The target is an IS200/IS605 family transposase from Bacteroidales.

Target sequence: MSYTNLLYHIIFRTKDSLKTINLVNAPLLYNYIFGICRNKSCKLYRIGGVTDHIHIFAGLPPTLCVSDFVKLIKTESNKFMKNHRTEFPKFGGWGTGYCALTYSSRDREMIINYIKQQPEHHLGLGYADELRELLEENDVSYNLDYFDKD

Starting nanobody, numbered sequentially: QVQLVESGGGLVQAGGSLRLSCAASRRLRLIRNMAWFRQAPGKEREFVAKILWRSGSATYGDSVKGRFTISRDKGKNTVYLQMDSLKPEDTAVYYCAAMFTASDRIRAEDAAYWGQGTQVTVSS

The two are predicted to dock like this:
Amino acid sequence: MSYTNLLYHIIFRTKDSLKTINLVNAPLLYNYIFGICRNKSCKLYRIGGVTDHIHIFAGLPPTLCVSDFVKLIKTESNKFMKNHRTEFPKFGGWGTGYCALTYSSRDREMIINYIKQQPEHHLGLGYADELRELLEENDVSYNLDYFDKD
Amino acid sequence: QVQLVESGGGLVQAGGSLRLSCAASRRLRLIRNMAWFRQAPGKEREFVAKILWRSGSATYGDSVKGRFTISRDKGKNTVYLQMDSLKPEDTAVYYCAAMFTASDRIRAEDAAYWGQGTQVTVSS
């Protein structure tokens, strides 16, 4: 019998960081993603974001690699928002790439609270600055020449 | 989880000085602002000062500007409040707060973590 607790904080942005996610209607998007998580046996702890990026905190089963999970979320949510143009009139797609960081269960409530407060947090930071800080805090190397490019 | 513990409060005469400390029980992950608030009896919590954790850039409430100095030591996970030229009006419980937001306009509602507070009493 194997025991896992694989907690991922996943972040990805809209194409070109354009502000294309309507925040009033964003809960419809979040509920759709929750359904995807449930169907893939992922435990969604928190989802949130602002107009140009999304944060997902979820537990993944060991049989689902994170790249496949993100690809599925991007593919299905892209179709969802483009089929709901009244609610998401400006959405033109997701950017390439994503950030995925793992955390221990001891950090679970902190990450949940961080995502819950996302609209308030971004009054002082853009996506690139937030991403840089997350990468540095988690010891992820990045190249300034290619940073924040599609 | 993260606990914030204030110290350094006490009784001091008007014109005197105190230095408050707020130590975090572990590394302050995802925290962008540390702040001091104070609450006098019968009043709401009042913003005193905040500091951006990475840069050390500080912002002060109007009632304390020029008299109080906020600083931090990232290696010790500690923020400080140097309070000079103290007045009886500074008498309050002083609370340390940690925030995820990098905003210069912070409110008590923005705090992710609070300390339990330390009493400062300034006598005439």
């Amino acid at each position: 019998m194997s025991y896992t607790n694989l907690l991922y904080h996943i972040i990805f942005r809209t194409k070109d960081s354009l502000k294309t996610i309507n925040l009033v209607n964003a809960p419809l998007l979040y509920n759709y993603i929750f359904g995807i998580c449930r169907n893939k046996s992922c435990k969604l702890y928190r989802i949130g974001g602002v107009t140009d990026h999304i944060h997902i905190f979820a537990g993944l089963p060991p049989t689902l690699c994170v790249s496949d999970f993100v690809k599925l979320i991007k593919t299905e949510s892209n179709k969802f928002m483009k089929n709901h143009r009244t609610e998401f009139p400006k959405f033109g797609g997701w950017g390439t790439g994503y950030c995925a960081l793992t955390y221990s269960s001891r950090d679970r409530e902190m990450i949940i609270n961080y995502i819950k407060q996302q609209p308030e947090h971004h009054l002082g930071l853009g996506y690139a600055d937030e991403l840089r800080e997350l990468l540095e805090e988690n010891d992820v190397s990045y190249n300034l020449d290619y940073f924040d490019k599609d | 989880q993260v606990q914030l513990v204030e110290s350094g409060g006490g009784l001091v005469q008007a014109g005197g000085s105190l230095r408050l400390s707020c130590a975090a029980s572990r590394r302050l992950r995802l925290i962008r602002n540390m702040a001091w608030f104070r609450q006098a009896p019968g009043k709401e919590r009042e913003f005193v000062a905040k500091i951006l954790w990475r840069s050390g850039s500080a912002t002060y409430g109007d009632s304390v500007k020029g008299r109080f100095t906020i600083s931090r030591d990232k290696g010790k996970n500690t923020v400080y409040l140097q309070m000079d030229s103290l007045k009886p009006e500074d008498t309050a419980v002083y609370y340390c707060a940690a925030m995820f937001t990098a905003s210069d306009r912070i409110r008590a509602e923005d705090a992710a973590y609070w300390g339990q507070g330390t009493q400062v009493t300034v006598s005439s």

All structures here are computed, and each substitution's effect is inferred from prediction rather than measured.

## Mutant 1

Three binder arginines change: R to N at position 29, R to D at 32 and R to S at 54. On the target, they respectively pack against M110, touch Y114, L125 and E133, and contact E133 and E136.

Predicted affinity falls sharply, and the starting design remains the running best. The mutant cannot be placed reliably, plausibly because it surrenders salt bridges and brings an aspartate toward an acidic surface.

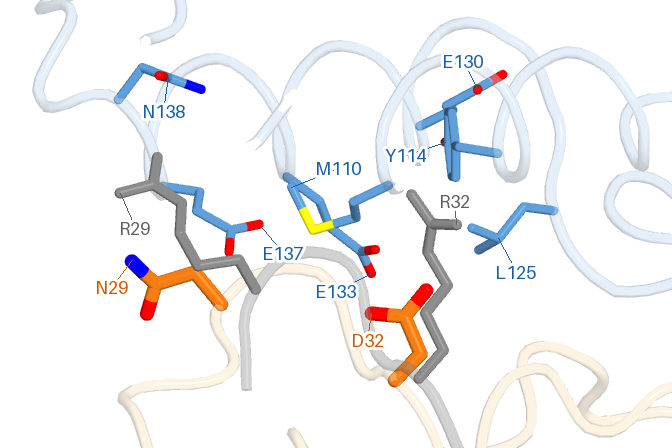
Substitutions at 29 and 32, overlaid on the starting pose near target M110, Y114 and E133, with old side chains gray, new ones orange and target residues blue. Each close-up shows one of several predicted models, with close polar atoms joined by dashes; the discussion ignores those that don't recur across predictions.

## Mutant 2

This combines R to I at position 29, S to Y at 55 and S to A at 103. R29 lies against target M110, S55 has no steady partner, and S103 grazes target L123.

The modelled interface improves, and all three carry forward. I29 packs against target Y103, D107 and M110, and binder I31 now reaches M110. Y55 only brushes target E133, while A103 still grazes L123. Better hydrophobic packing is a likely contributor, though no substitution is isolated.

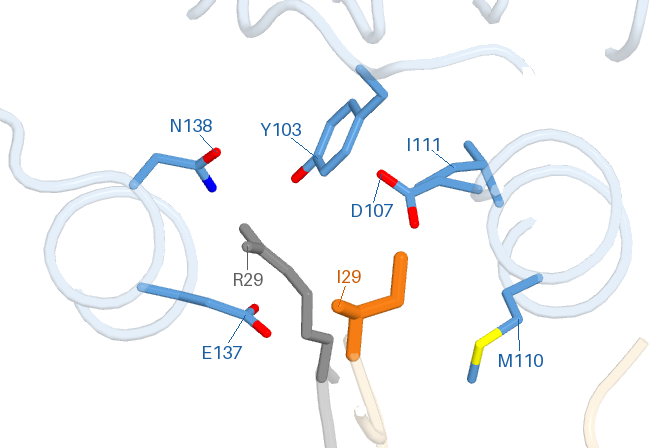
R to I at 29, with target Y103, D107 and M110.

## Mutant 3

L to R at position 52 replaces a CDR2 leucine with no steady target contact.

Predicted affinity rises greatly, making this the running best. R52 forms a salt bridge with target E133, so an idle position apparently now complements an acidic helix.

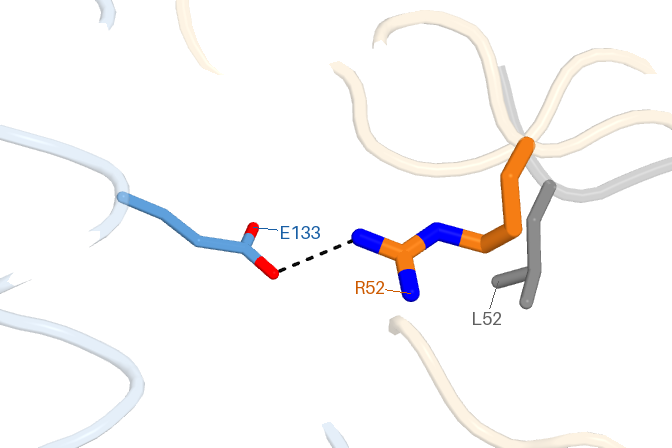
L to R at 52, with target E133.

## Mutant 4

R to Q at position 52 replaces the arginine paired with target E133.

The mutant comes out behind in the prediction, so arginine stays. Q52 finds no steady partner, and binder Y55 loses a hydrogen bond to target E136. Polarity without charge seems insufficient here.

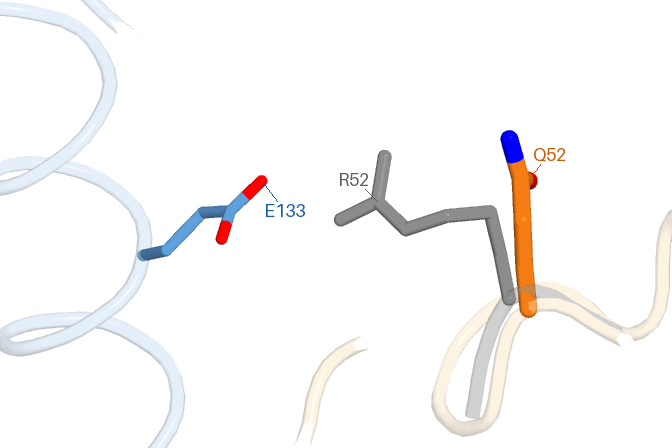
R to Q at 52, with target E133.

## Mutant 5

L to I at position 30 accompanies Y to R at 113. L30 packs against target I111 and Y114, its backbone hydrogen-bonding to E137. Binder Y113 touches target M110 and hydrogen-bonds to N113.

This is a much poorer predicted binder and is dropped. I30 keeps the leucine's contacts, but R113 holds none, and binder T101 and A102 lose their packing on target L123 and L125. Suspicion falls on the arginine, though branching at 30 may also matter.

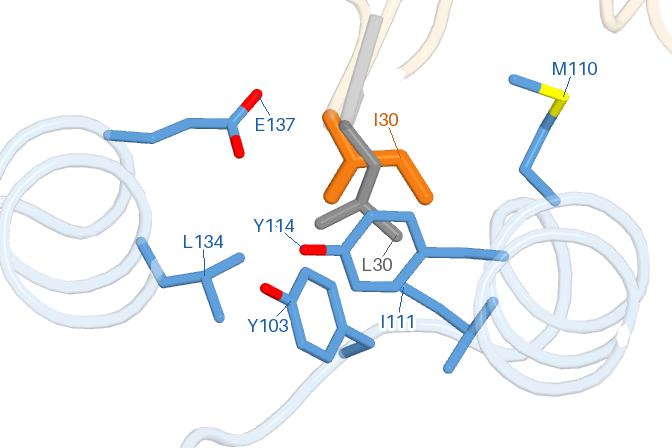
L to I at 30, with target I111, Y114 and E137.

## Mutant 6

I to Y at position 31 changes a CDR1 residue resting on target M110.

The modelled interface deteriorates badly, and isoleucine stays. Y31 still touches M110, but binder I29 loses target D107 and I111, and binder V2 loses M110. Despite new contacts elsewhere, the larger ring probably disturbs its neighbours' fit.

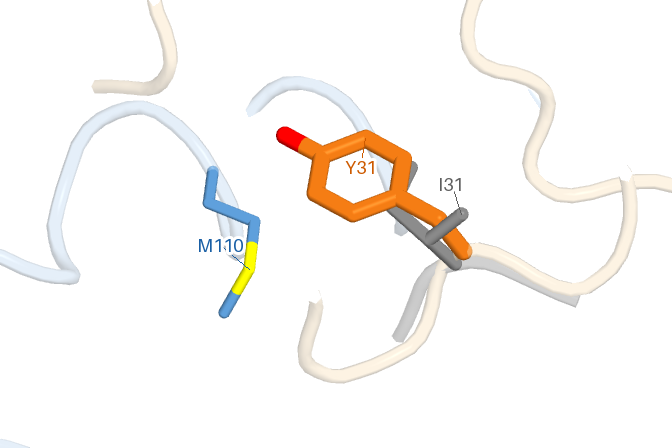
I to Y at 31, with target M110.

## Mutant 7

Y to E at position 55 replaces a tyrosine hydrogen-bonded to target E136.

Predicted affinity falls, leaving the running best unchanged. E55 makes no steady contact, and the target's nearby glutamates probably repel it.

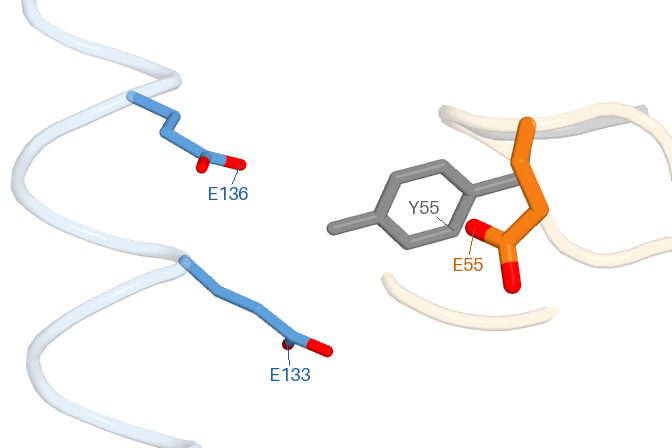
Y to E at 55, with target E133 and E136.

## Mutant 8

In CDR3, M to L at position 99 joins Y to L at 113. M99 has no steady target contact, while Y113 touches target M110 and N113.

The pair comes out ahead in the prediction and is kept. L113 retains the M110 packing without the hydrogen bond to N113, L99 stays off the target, and binder V2 loses M110. The contacts do not explain the gain.

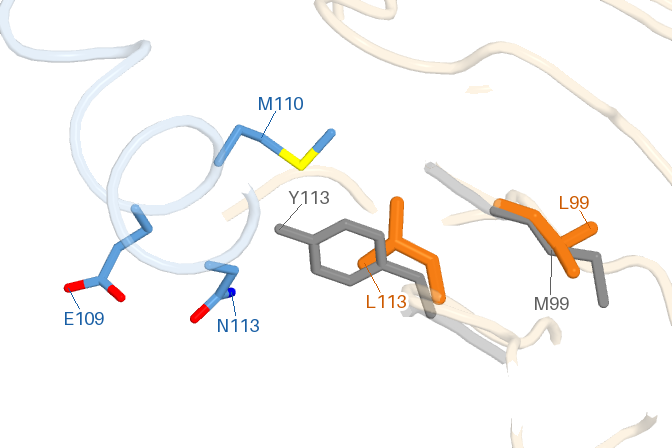
Leucine substitutions at 99 and 113, with target E109, M110 and N113.

## Mutant 9

The substitutions are R to Y at position 52, A to P at 108 and L to Y at 113. R52 pairs with target E133, A108 has no steady partner, and L113 touches target M110.

The modelled interface deteriorates, and none is retained. Y52 hydrogen-bonds to E133, Y113 regains target N113, and P108 remains unengaged. Both R52's salt bridge and binder R54's bridge to target E136 disappear, suggesting that hydrogen bonds compensate poorly for charge pairing.

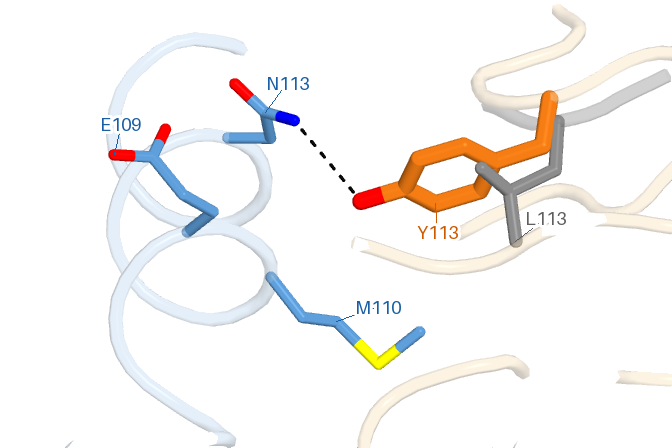
L to Y at 113, with target E109, M110 and N113.

## Mutant 10

R to Q at position 26 comes with D to T at 110. R26 pairs with target D107 but lies against the like-charged R106. Binder D110 grazes target Q117.

Predicted affinity is essentially unchanged, and the running best stands. Q26 hydrogen-bonds to R106's backbone, while T110 still grazes Q117. The lost attraction and relieved repulsion may cancel.

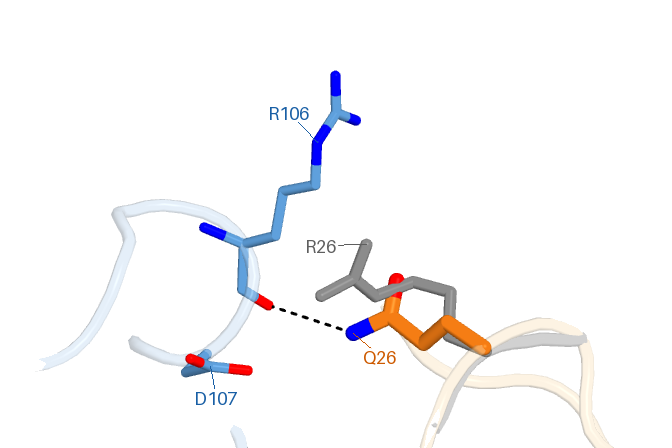
R to Q at 26, with target R106 and D107.

## Mutant 11

L to R at position 30 replaces the leucine seated against target I111 and Y114.

The result is a poorer predicted binder, so leucine stays. Yet R30 keeps those contacts, touches target L134, hydrogen-bonds to H9 and Y103, and forms a salt bridge with E137. Burying a charge among hydrophobic residues may cost more than these additions repay.

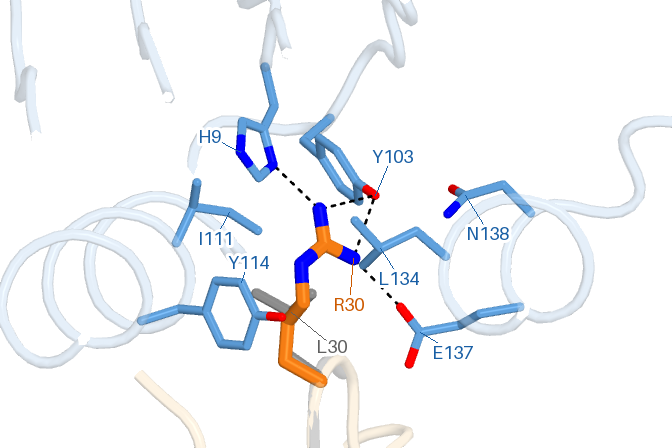
L to R at 30, with target H9, Y103, I111, Y114 and E137.

## Mutant 12

I to Y at position 29 changes a residue packed against target Y103, D107, M110 and I111.

Predicted affinity falls, and the substitution is discarded. Y29 keeps Y103 and D107 and reaches target E137, but loses M110 and I111. A compact aliphatic side chain apparently fits this patch better.

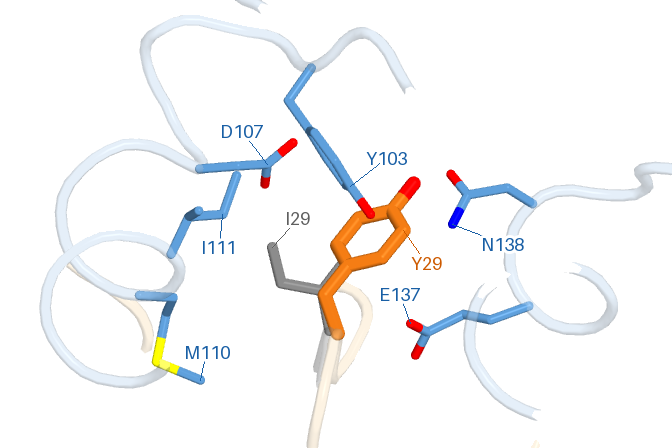
I to Y at 29, with target Y103, M110, I111 and E137.

## Mutant 13

R to S at position 27 is paired with R to I at 54. R27 has no steady partner, whereas R54 forms a salt bridge with target E136.

The prediction comes out about level, and the running best is retained. S27 stays unengaged and I54 packs against target E133. Binder R32 loses its hydrogen bond to target Y114 but gains a salt bridge to E137, perhaps compensating for R54.

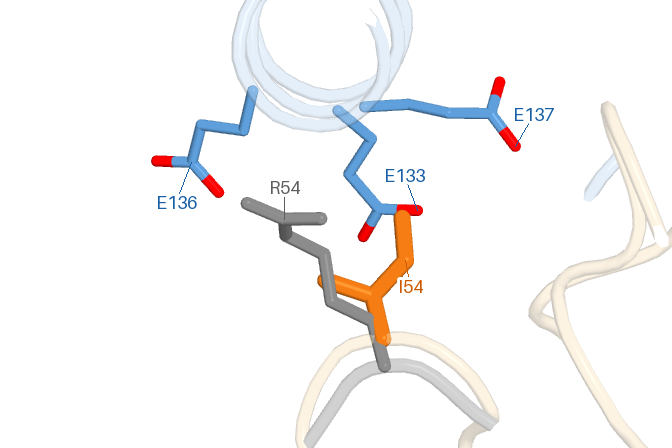
R to I at 54, with target E133, E136 and E137.

## Mutant 14

I to V at position 31 accompanies F to Y at 100. Both old residues touch target M110, and F100 also lies against target N113, Y114 and Q117.

This mutant comes out behind in the prediction and is set aside. Y100 keeps its packing and hydrogen-bonds to M110's backbone, but V31 scarcely reaches M110 and binder L113 loses it. Looser packing there may be responsible, although binder V2 regains contact.

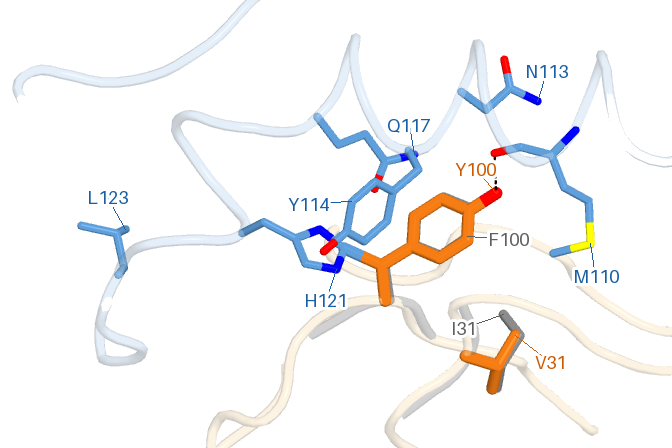
I to V at 31 and F to Y at 100, with target M110, N113, Y114 and Q117.

## Mutant 15

Y to S at position 55 joins T to I at 101. Y55 now hydrogen-bonds to target R132, and T101 packs against target L123.

Predicted affinity falls steeply, and neither is kept. S55 has no steady contact, while I101 merely brushes target E120 and H121. Either lost interaction could contribute.

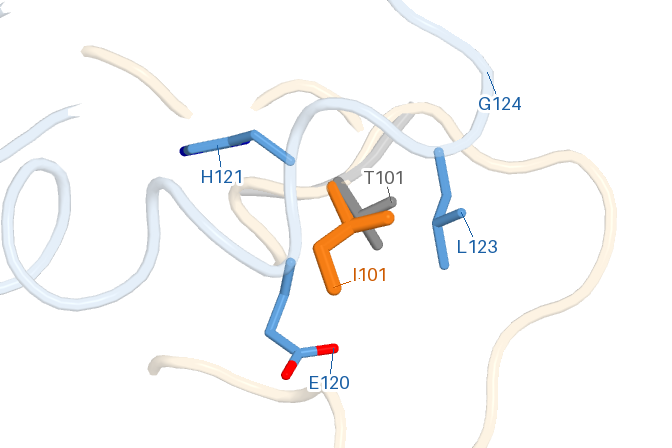
T to I at 101, with target E120, H121 and L123.

## What the target wants

The best design is mutant 8, a far better predicted binder than the start, carrying the substitutions I29, R52, Y55, L99, A103 and L113.

Final sequence: QVQLVESGGGLVQAGGSLRLSCAASRRLILIRNMAWFRQAPGKEREFVAKIRWRYGSATYGDSVKGRFTISRDKGKNTVYLQMDSLKPEDTAVYYCAALFTAADRIRAEDAALWGQGTQVTVSS

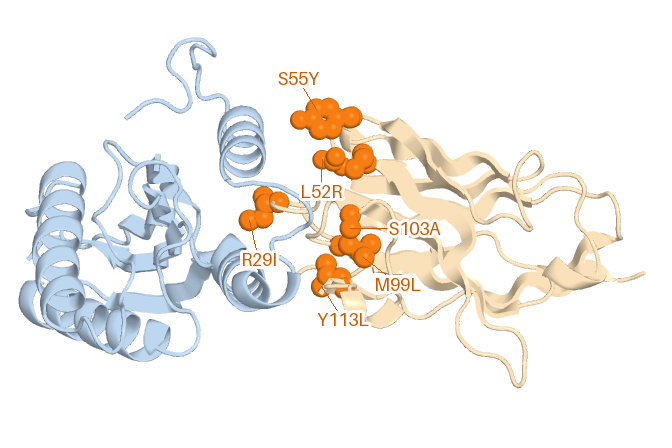
The final complex, with target pale blue, binder pale orange and substituted side chains as orange spheres.

The predictions favor hydrophobic packing around target M110, I111 and Y114, supplied by binder I29, L30, I31, F100 and L113. Beside it, they favor positive charge facing target E133, from binder R32 and especially R52, the clearest single gain. Binder Y55 offers a hydrogen bond near the acidic helix, while T101 and A102 cover the target's L123–L125 loop. Binder positions 26, 27, 54 and 110 appear more tolerant.

The predictions argue against tyrosine at binder positions 29 or 31, arginine at 30 and probably 113, glutamate at 55, and removing the charge at 52. Extra polar contacts do not reliably make up for a poorer fit against the hydrophobic patch.